The target is a DUF3010 family protein from Saprospirales. Its binding site combines lysine-rich strands, parts of nearby helices, and loops that carry arginines and a phenylalanine.

Target sequence: MKVCGIDLKGNDAVLVCLEGNIDDHHLIIEEVRKIKLGDALDQKSVIEFSENIKSFLEENEFDAVGIKARATKGRFAGGSVSFKMEGIIQTSSAAVEVIHAATIKAALKSLDTSAISSQIKAYQSDAYLAAAYLLKPKK

The starting design is a helical minibinder of 69 residues: GMERLIRLMAEYAEAILEKRDTYSDKEIAEGLENAKYIADDVIYMIDEGDMTLEEAEAKFEKLIERLRQ

Backbone model:
């Protein structure tokens, strides 16, 4: 199974791509660690991000794509840039799932992350967990 | 450098906790989780050269001010 996990940090879609299953998987396309939005208030930057992320997801034919969700509501909710990127990514033809952080944490309690974590940047850790979640058998 | 930013991040978390008399424990927990995400984003953006230390401090000052209105 070929999957892409996405974590939306600052103005970037941070990526980890995996192939395999939850018990035996490896990094693929490891040279692409993030796709940048650039200036979130600039229309050309947003269009370029949309084209880049959609092309990447569609051309690589992932079986599943997962975005780690951020809180969308609450009295202390802030920041809108990640939701802009989330919405754009959801318009791709790839099979995109938005996954709550608590869901990822619960599903991956027993996962040994050390092998993959040693091969990625620290900022990619949550993208890896989103990708690993997609490799778990669905209930 | 980062000392004032770290103090502002802590001050923001304290400002959220001060709302415990007004909001539920669940709402406060959500606020603290969001504060962690904002701090992670800011640190990431500084490391990438996409945000200056001054901009990061201003962001947290504004967050604190809005919360204490």
């Amino acid at each position: 199974m070929k999957v892409c996990g996405i974590d939306l940090k600052g103005n970037d879609a941070v990526l980890v791509c995996l192939e395999g299953n939850i018990d035996d998987h490896h990094l693929i396309i490891e040279e692409v660690r993030k796709i940048k939005l650039g200036d979130a208030l600039d229309q050309k930057s947003v269009i370029e991000f949309s084209e880049n992320i959609k092309s990447f997801l569609e051309e690589n034919e992932f079986d599943a794509v997962g975005i780690k969700a951020r809180a969308t509501k609450g009295r202390f909710a802030g920041g809108s840039v990640s939701f802009k990127m989330e919405g754009i990514i959801q318009t791709s033809s790839a099979a995109v799932e938005v996954i709550h952080a608590a869901t990822i944490k619960a599903a991956l309690k027993s996962l040994d992350t050390s092998a993959i974590s040693s091969q990625i940047k620290a900022y990619q850790s949550d993208a890896y967990l989103a990708a690993a979640y997609l490799l778990k058998p669905k209930k | 450098g980062m000392e004032r930013l770290i103090r502002l991040m802590a001050e923001y978390a304290e400002a959220i906790l001060e709302k415990r008399d007004t909001y539920s424990d669940k709402e406060i927990a959500e606020g603290l989780e969001n504060a962690k995400y904002i701090a992670d984003d800011v640190i990431y953006m500084i490391d990438e050269g996409d945000m200056t230390l001054e901009e990061a401090e201003a962001k947290f000052e504004k967050l604190i001010e809005r919360l204490r209105q």

All the structures and binding effects here are computed, and none has been measured. Substitutions are always in the binder.

The first mutant combines I28E, D41A and D50A. In helix 2, I28 rests against target F76, while D41 touches target K9, hydrogen bonds to the G10 backbone and pairs with R70. Loop residue D50 pairs with target K36. Predicted affinity after these substitutions is greatly reduced, and no reliable bound structure emerges. Removing salt bridges while charging a hydrophobic contact could explain this, though the effects can't be separated.

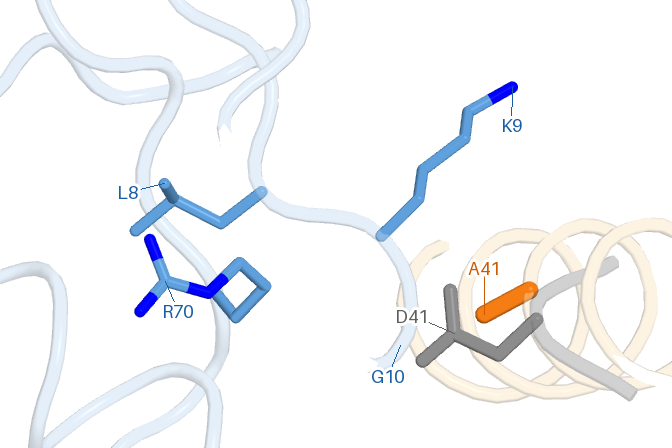
D41A beside target K9, G10 and R70, with the old side chain gray, the new one orange and target residues blue. Dashes in these pictures mark polar contacts in a single prediction; the discussion ignores those that don't recur across predictions.

Next come E27L, M45Q and D50E. Originally, E27 forms a salt bridge with target R75, M45 lies against target G10, and D50 sits near target K36 and D12. Relative to the current lead, still the starting design, modelled binding deteriorates. The binder's placement becomes uncertain. Leucine cannot pair with arginine, which may contribute.

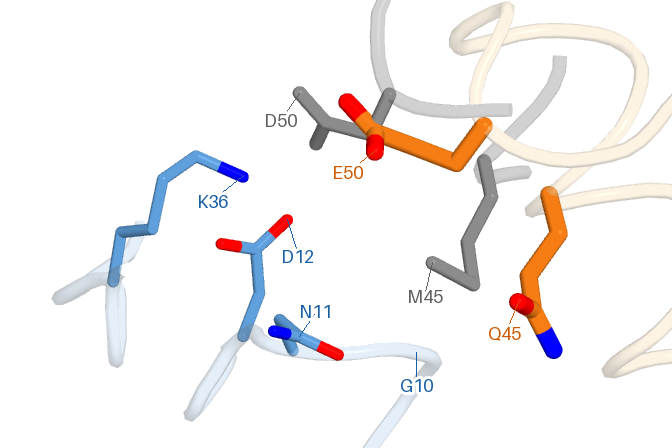
M45Q and D50E near target G10, N11, D12 and K36.

Another mutant carries Y12F, Y23T and D41K. Binder Y12 in helix 1 grazes target F76, loop residue Y23 leans on target R75 and F76, and D41 pairs with target R70. These substitutions are predicted to make the design bind far worse, with no dependable model of the complex. A lysine facing target K9 and R70 plausibly causes repulsion, but losing the ring at 23 could also matter.

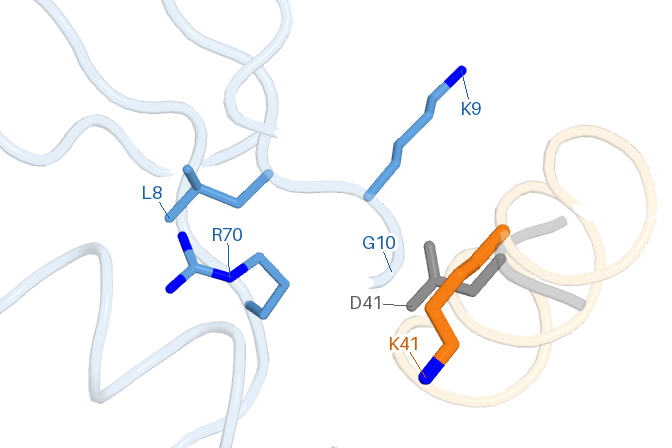
D41K with target L8, K9, G10 and R70.

K19S shortens a helix 1 side chain that lies against target F76. Should it be made, recognition of the target is expected to continue about unaltered, so the lead stays. Serine makes no lasting contact, suggesting that the lysine's packing is dispensable.

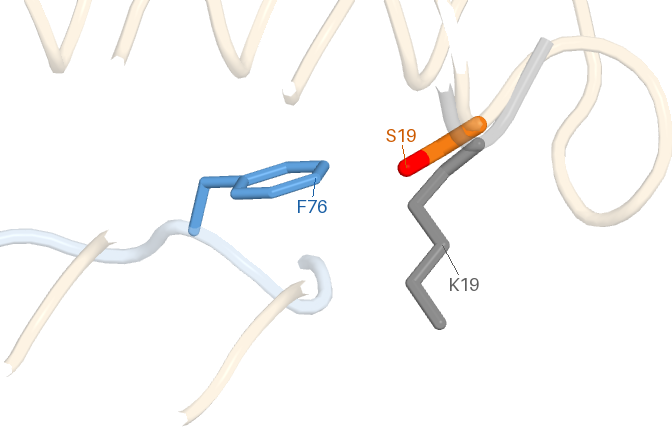
K19S beside target F76.

D41E lengthens the acid that meets target K9, G10 and R70. With it, the binder is predicted to rank alongside the current lead, and it isn't kept. Glutamate preserves the backbone hydrogen bond and salt bridge, while elsewhere hydrogen bonds form and some packing on target F76 disappears. Either acid seems to suit this positive patch.

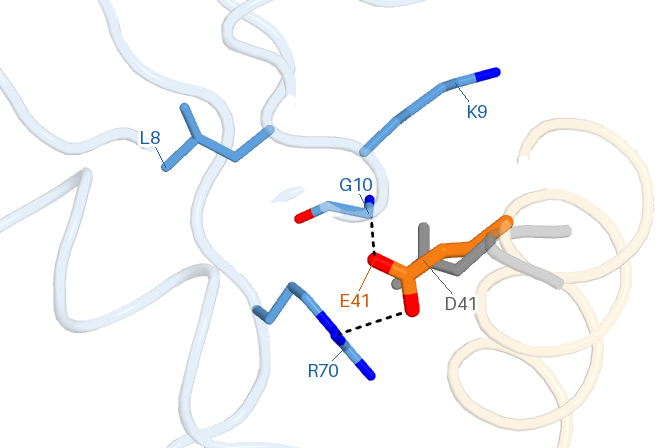
D41E among target L8, K9, G10 and R70.

E48D shortens a helix 2 acid that pairs with target K34 near target D12. Computed affinity afterward is essentially unchanged, and E48 stays. Aspartate bridges to target K34 and K36 while remaining near the like charge of D12, so length appears negotiable here too.

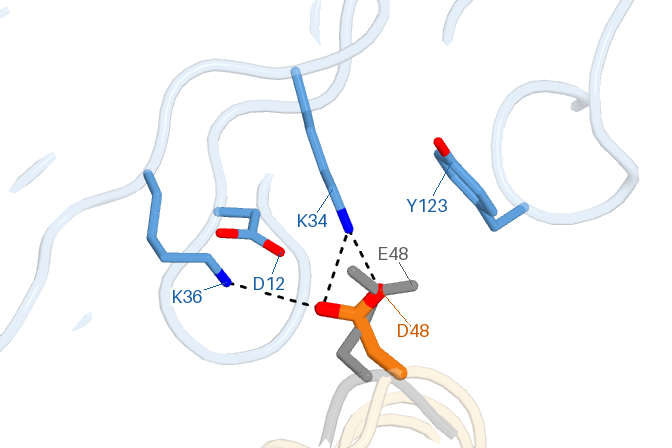
E48D near target D12, K34 and K36.

Y44M replaces a helix 2 tyrosine that nestles against target K9, D12 and Y123 and hydrogen bonds to D12 and K34. Against the current lead, predicted binding deteriorates sharply, and no convincing bound arrangement is found. Methionine has neither the broad ring nor the hydroxyl, so it probably cannot supply that mix of packing and polar bonding.

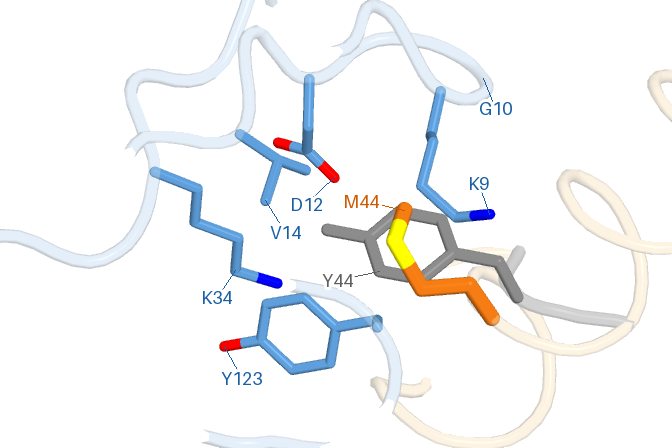
Y44M with target K9, D12, K34 and Y123.

I16M, E27Y and M45S change residues that contact target F76, R75 and G10, respectively. Together they make the design bind worse in the prediction, leaving its position unresolved. The lost charge at 27 or reduced bulk at 45 might be responsible, but neither is tested alone.

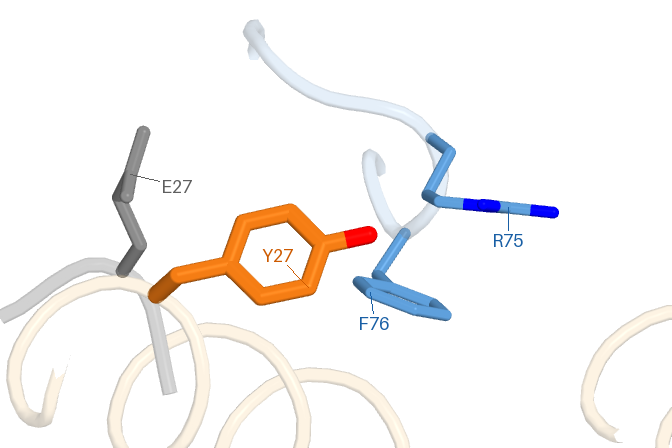
E27Y beside target R75 and F76.

A13P, Y37D and L67M alter one residue in each helix. A13 has no stable target contact, Y37 lies against target K68 and R70, and L67 touches target F76. Should all three be made, recognition is predicted to improve, and this mutant becomes the current lead.

D37 forms salt bridges with target K68 and R70, M67 reaches both target R75 and F76, and P13 stays off the interface. Binder E33 also pairs with target K68, while F76 gains binder N34 as a packing partner and loses K19, Y23 and I28. An acid between basic side chains is an appealing explanation, but no single substitution can take the credit. Proline usually strains a helix and may just be a passenger.

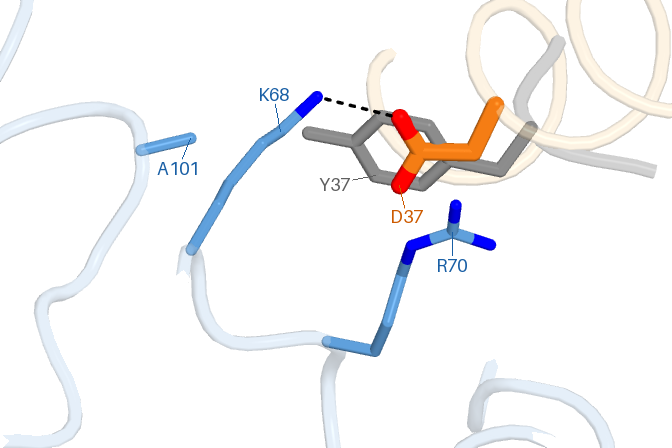
Y37D near target K68, R70 and A101.

On this new background, E48T replaces the acid paired with target K34. The binder is predicted to rank below the current lead. Threonine only brushes that lysine, and binder E33 loses its bridge to target K68. A short, neutral side chain is probably a poor partner for the lysine.

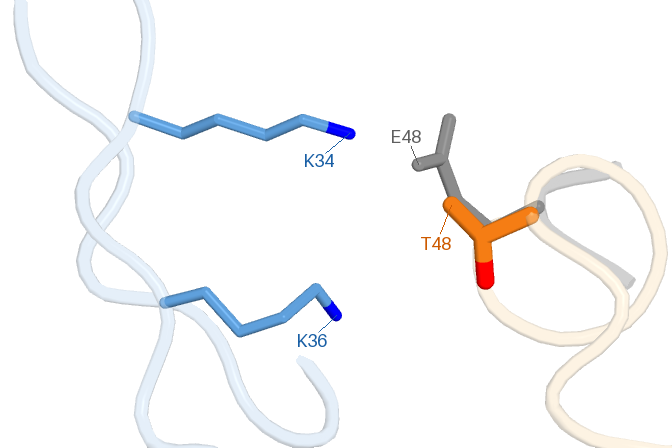
E48T beside target K34 and K36.

E48Q keeps the size of that same glutamate opposite target K34 but removes its charge. Modelled affinity after the substitution is reduced. Glutamine still hydrogen bonds to the lysine, but bridges from binder E33 to target K68 and from binder K36 to target D126 disappear. Reach alone apparently doesn't replace charge.

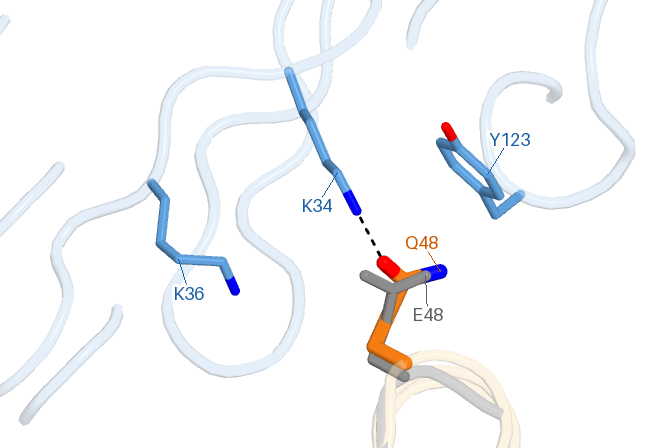
E48Q with target K34, K36 and Y123.

The next mutant combines M2G, I28W and E48Q. In the current lead, neither M2 nor I28 contacts the target consistently, and E48 pairs with target K34. Predicted binding stays about the same, and the set isn't adopted. G2 and W28 make no steady contact, while Q48 again hydrogen bonds to the lysine. Binder Y23 shifts from target R75 to F76, binder A35 joins it there, and binder N34 loses its hydrogen bond to that residue's backbone. Since E48Q alone is unfavorable, one or both companions probably compensate.

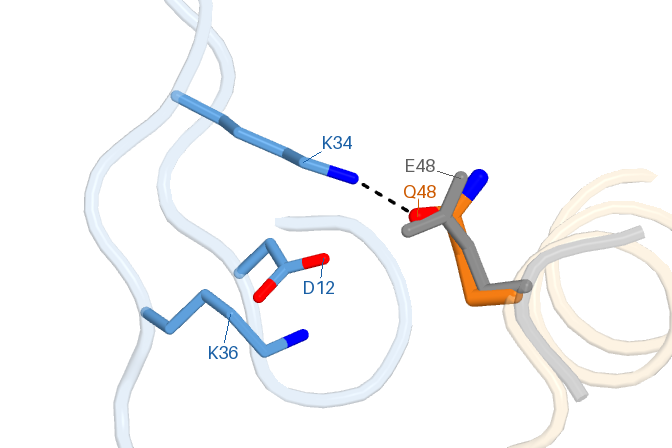
E48Q near target D12, K34 and K36.

E48V puts a branched hydrophobic residue in place of the partner of target K34. This is expected to make the design bind worse. Valine hardly reaches the lysine, and the bridges to target K68 and D126 lost with E48Q alone vanish again. Threonine, glutamine and valine each fall short, whereas aspartate holds level on the earlier background, which points to negative charge as the useful feature.

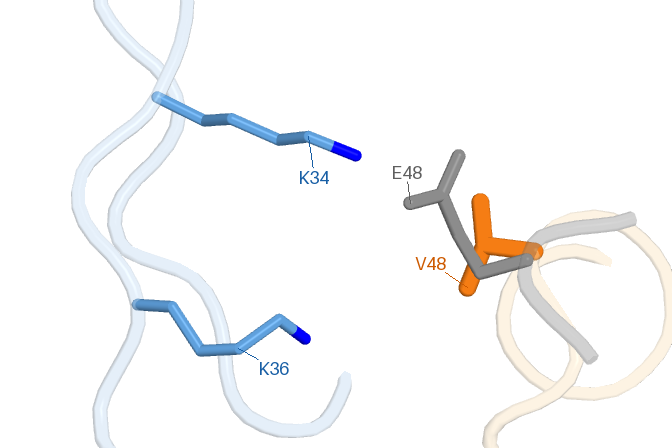
E48V beside target K34 and K36.

D40E extends a helix 2 acid lying near the like charge of target D126. Should it be made, computed recognition improves, so it joins the current lead. E40 remains near D126 but now forms a salt bridge with target K9, as does binder D41. The extra methylene probably brings the lysine within reach, outweighing the loss of binder N34's hydrogen bond to the target F76 backbone.

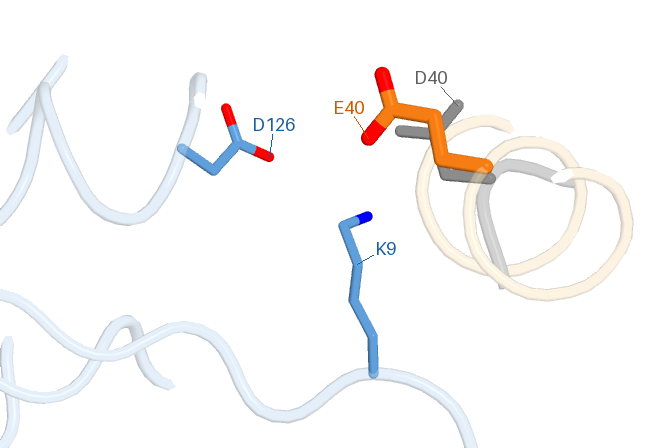
D40E with target K9 and D126.

G31A adds a methyl group where helix 2 just skims target F76. With it, the binder is predicted to rank below the current lead, so glycine stays. A31 presses on the phenylalanine, and binder N34 gains hydrogen bonds to the backbone of target F76 and A77. However, binder I16 and N34 stop packing against F76, and binder Y23 stops packing against target R75. The methyl may nudge the target loop out of a better fit.

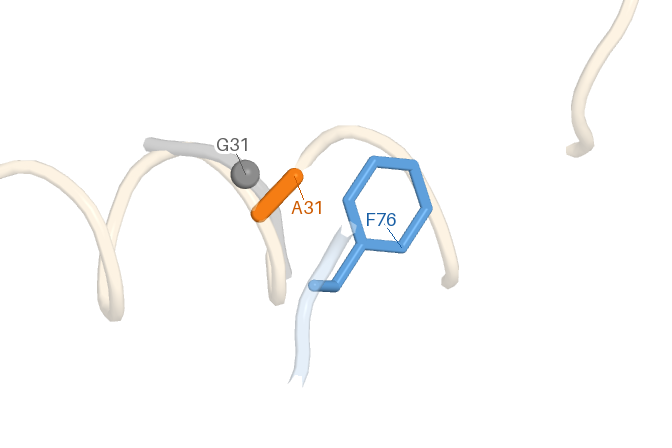
G31A beside target F76.

I28W now appears alone, at a helix 2 position with no persistent target contact in the current lead. Predicted affinity is improved, and the substitution is carried forward. Tryptophan makes no steady contact either. Binder E30 gains packing on target F76, binder E33 approaches the like charge of target D126, and binder Y23 loses its hydrogen bond to target R75. These mixed changes don't explain the gain, though the large ring might adjust the binder's own packing.

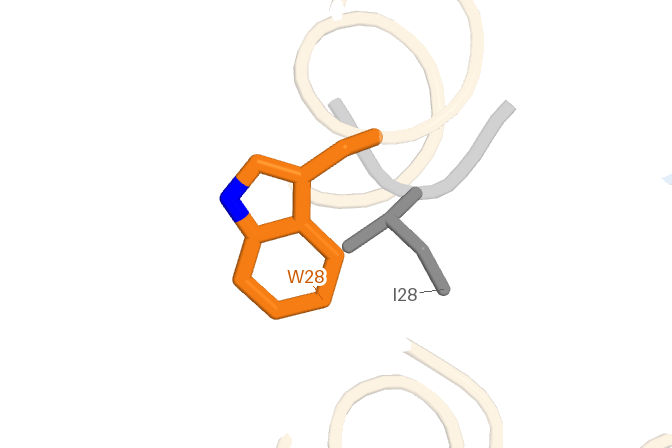
I28W, with no target residue close enough to be drawn.

A39V enlarges another helix 2 residue without a stable target contact. Relative to the current lead, modelled binding improves, and valine is kept. It too stays off the interface. Binder K19 and Y23 engage target R75, while binder E30 leaves target F76 and binder E33 leaves target K68 and A101. The contacts offer no clear cause, although an indirect effect on helix packing is possible.

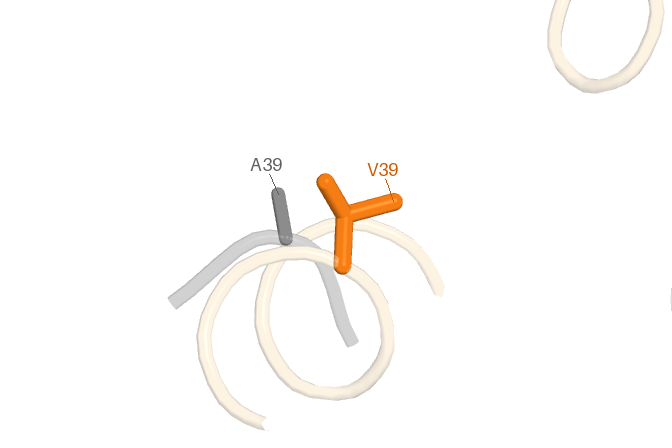
A39V, with no target residue within drawing range.

That mutant is the best design overall and is predicted to bind far better than the start. It carries A13P, I28W, Y37D, A39V, D40E and L67M.

Final sequence: GMERLIRLMAEYPEAILEKRDTYSDKEWAEGLENAKDIVEDVIYMIDEGDMTLEEAEAKFEKLIERMRQ

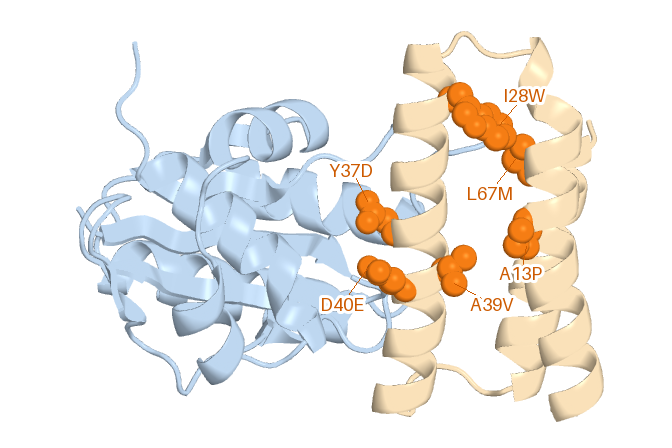
The whole final complex, with the target pale blue, the binder pale orange and side chains that differ from the start as orange spheres.

For this target, the predictions favor an acidic face on helix 2. In the final model, binder D37 pairs with target K68, binder D41 with target K9 and R70, and binder E48 with target K34 and K36, supported by D50 in the binder's next loop. Either acid seems acceptable at 41 and 48. Glutamate is preferred at 40, although its own bridge to target K9 doesn't persist in the final model. Amid these charges, position 44 favors tyrosine, which both packs and hydrogen bonds.

Around target R75 and F76, the models favor a cradle of largely hydrophobic packing from binder I16, Y23, N34, A35 and M67, with binder R66 hydrogen bonding to the target loop's backbone. Larger hydrophobic residues at 28 and 39 appear to help indirectly. The predictions argue against neutral residues at 48, methionine at 44 and even a methyl group at 31. Removing or reversing the charge at 41 also looks risky, though that evidence comes only from combined substitutions.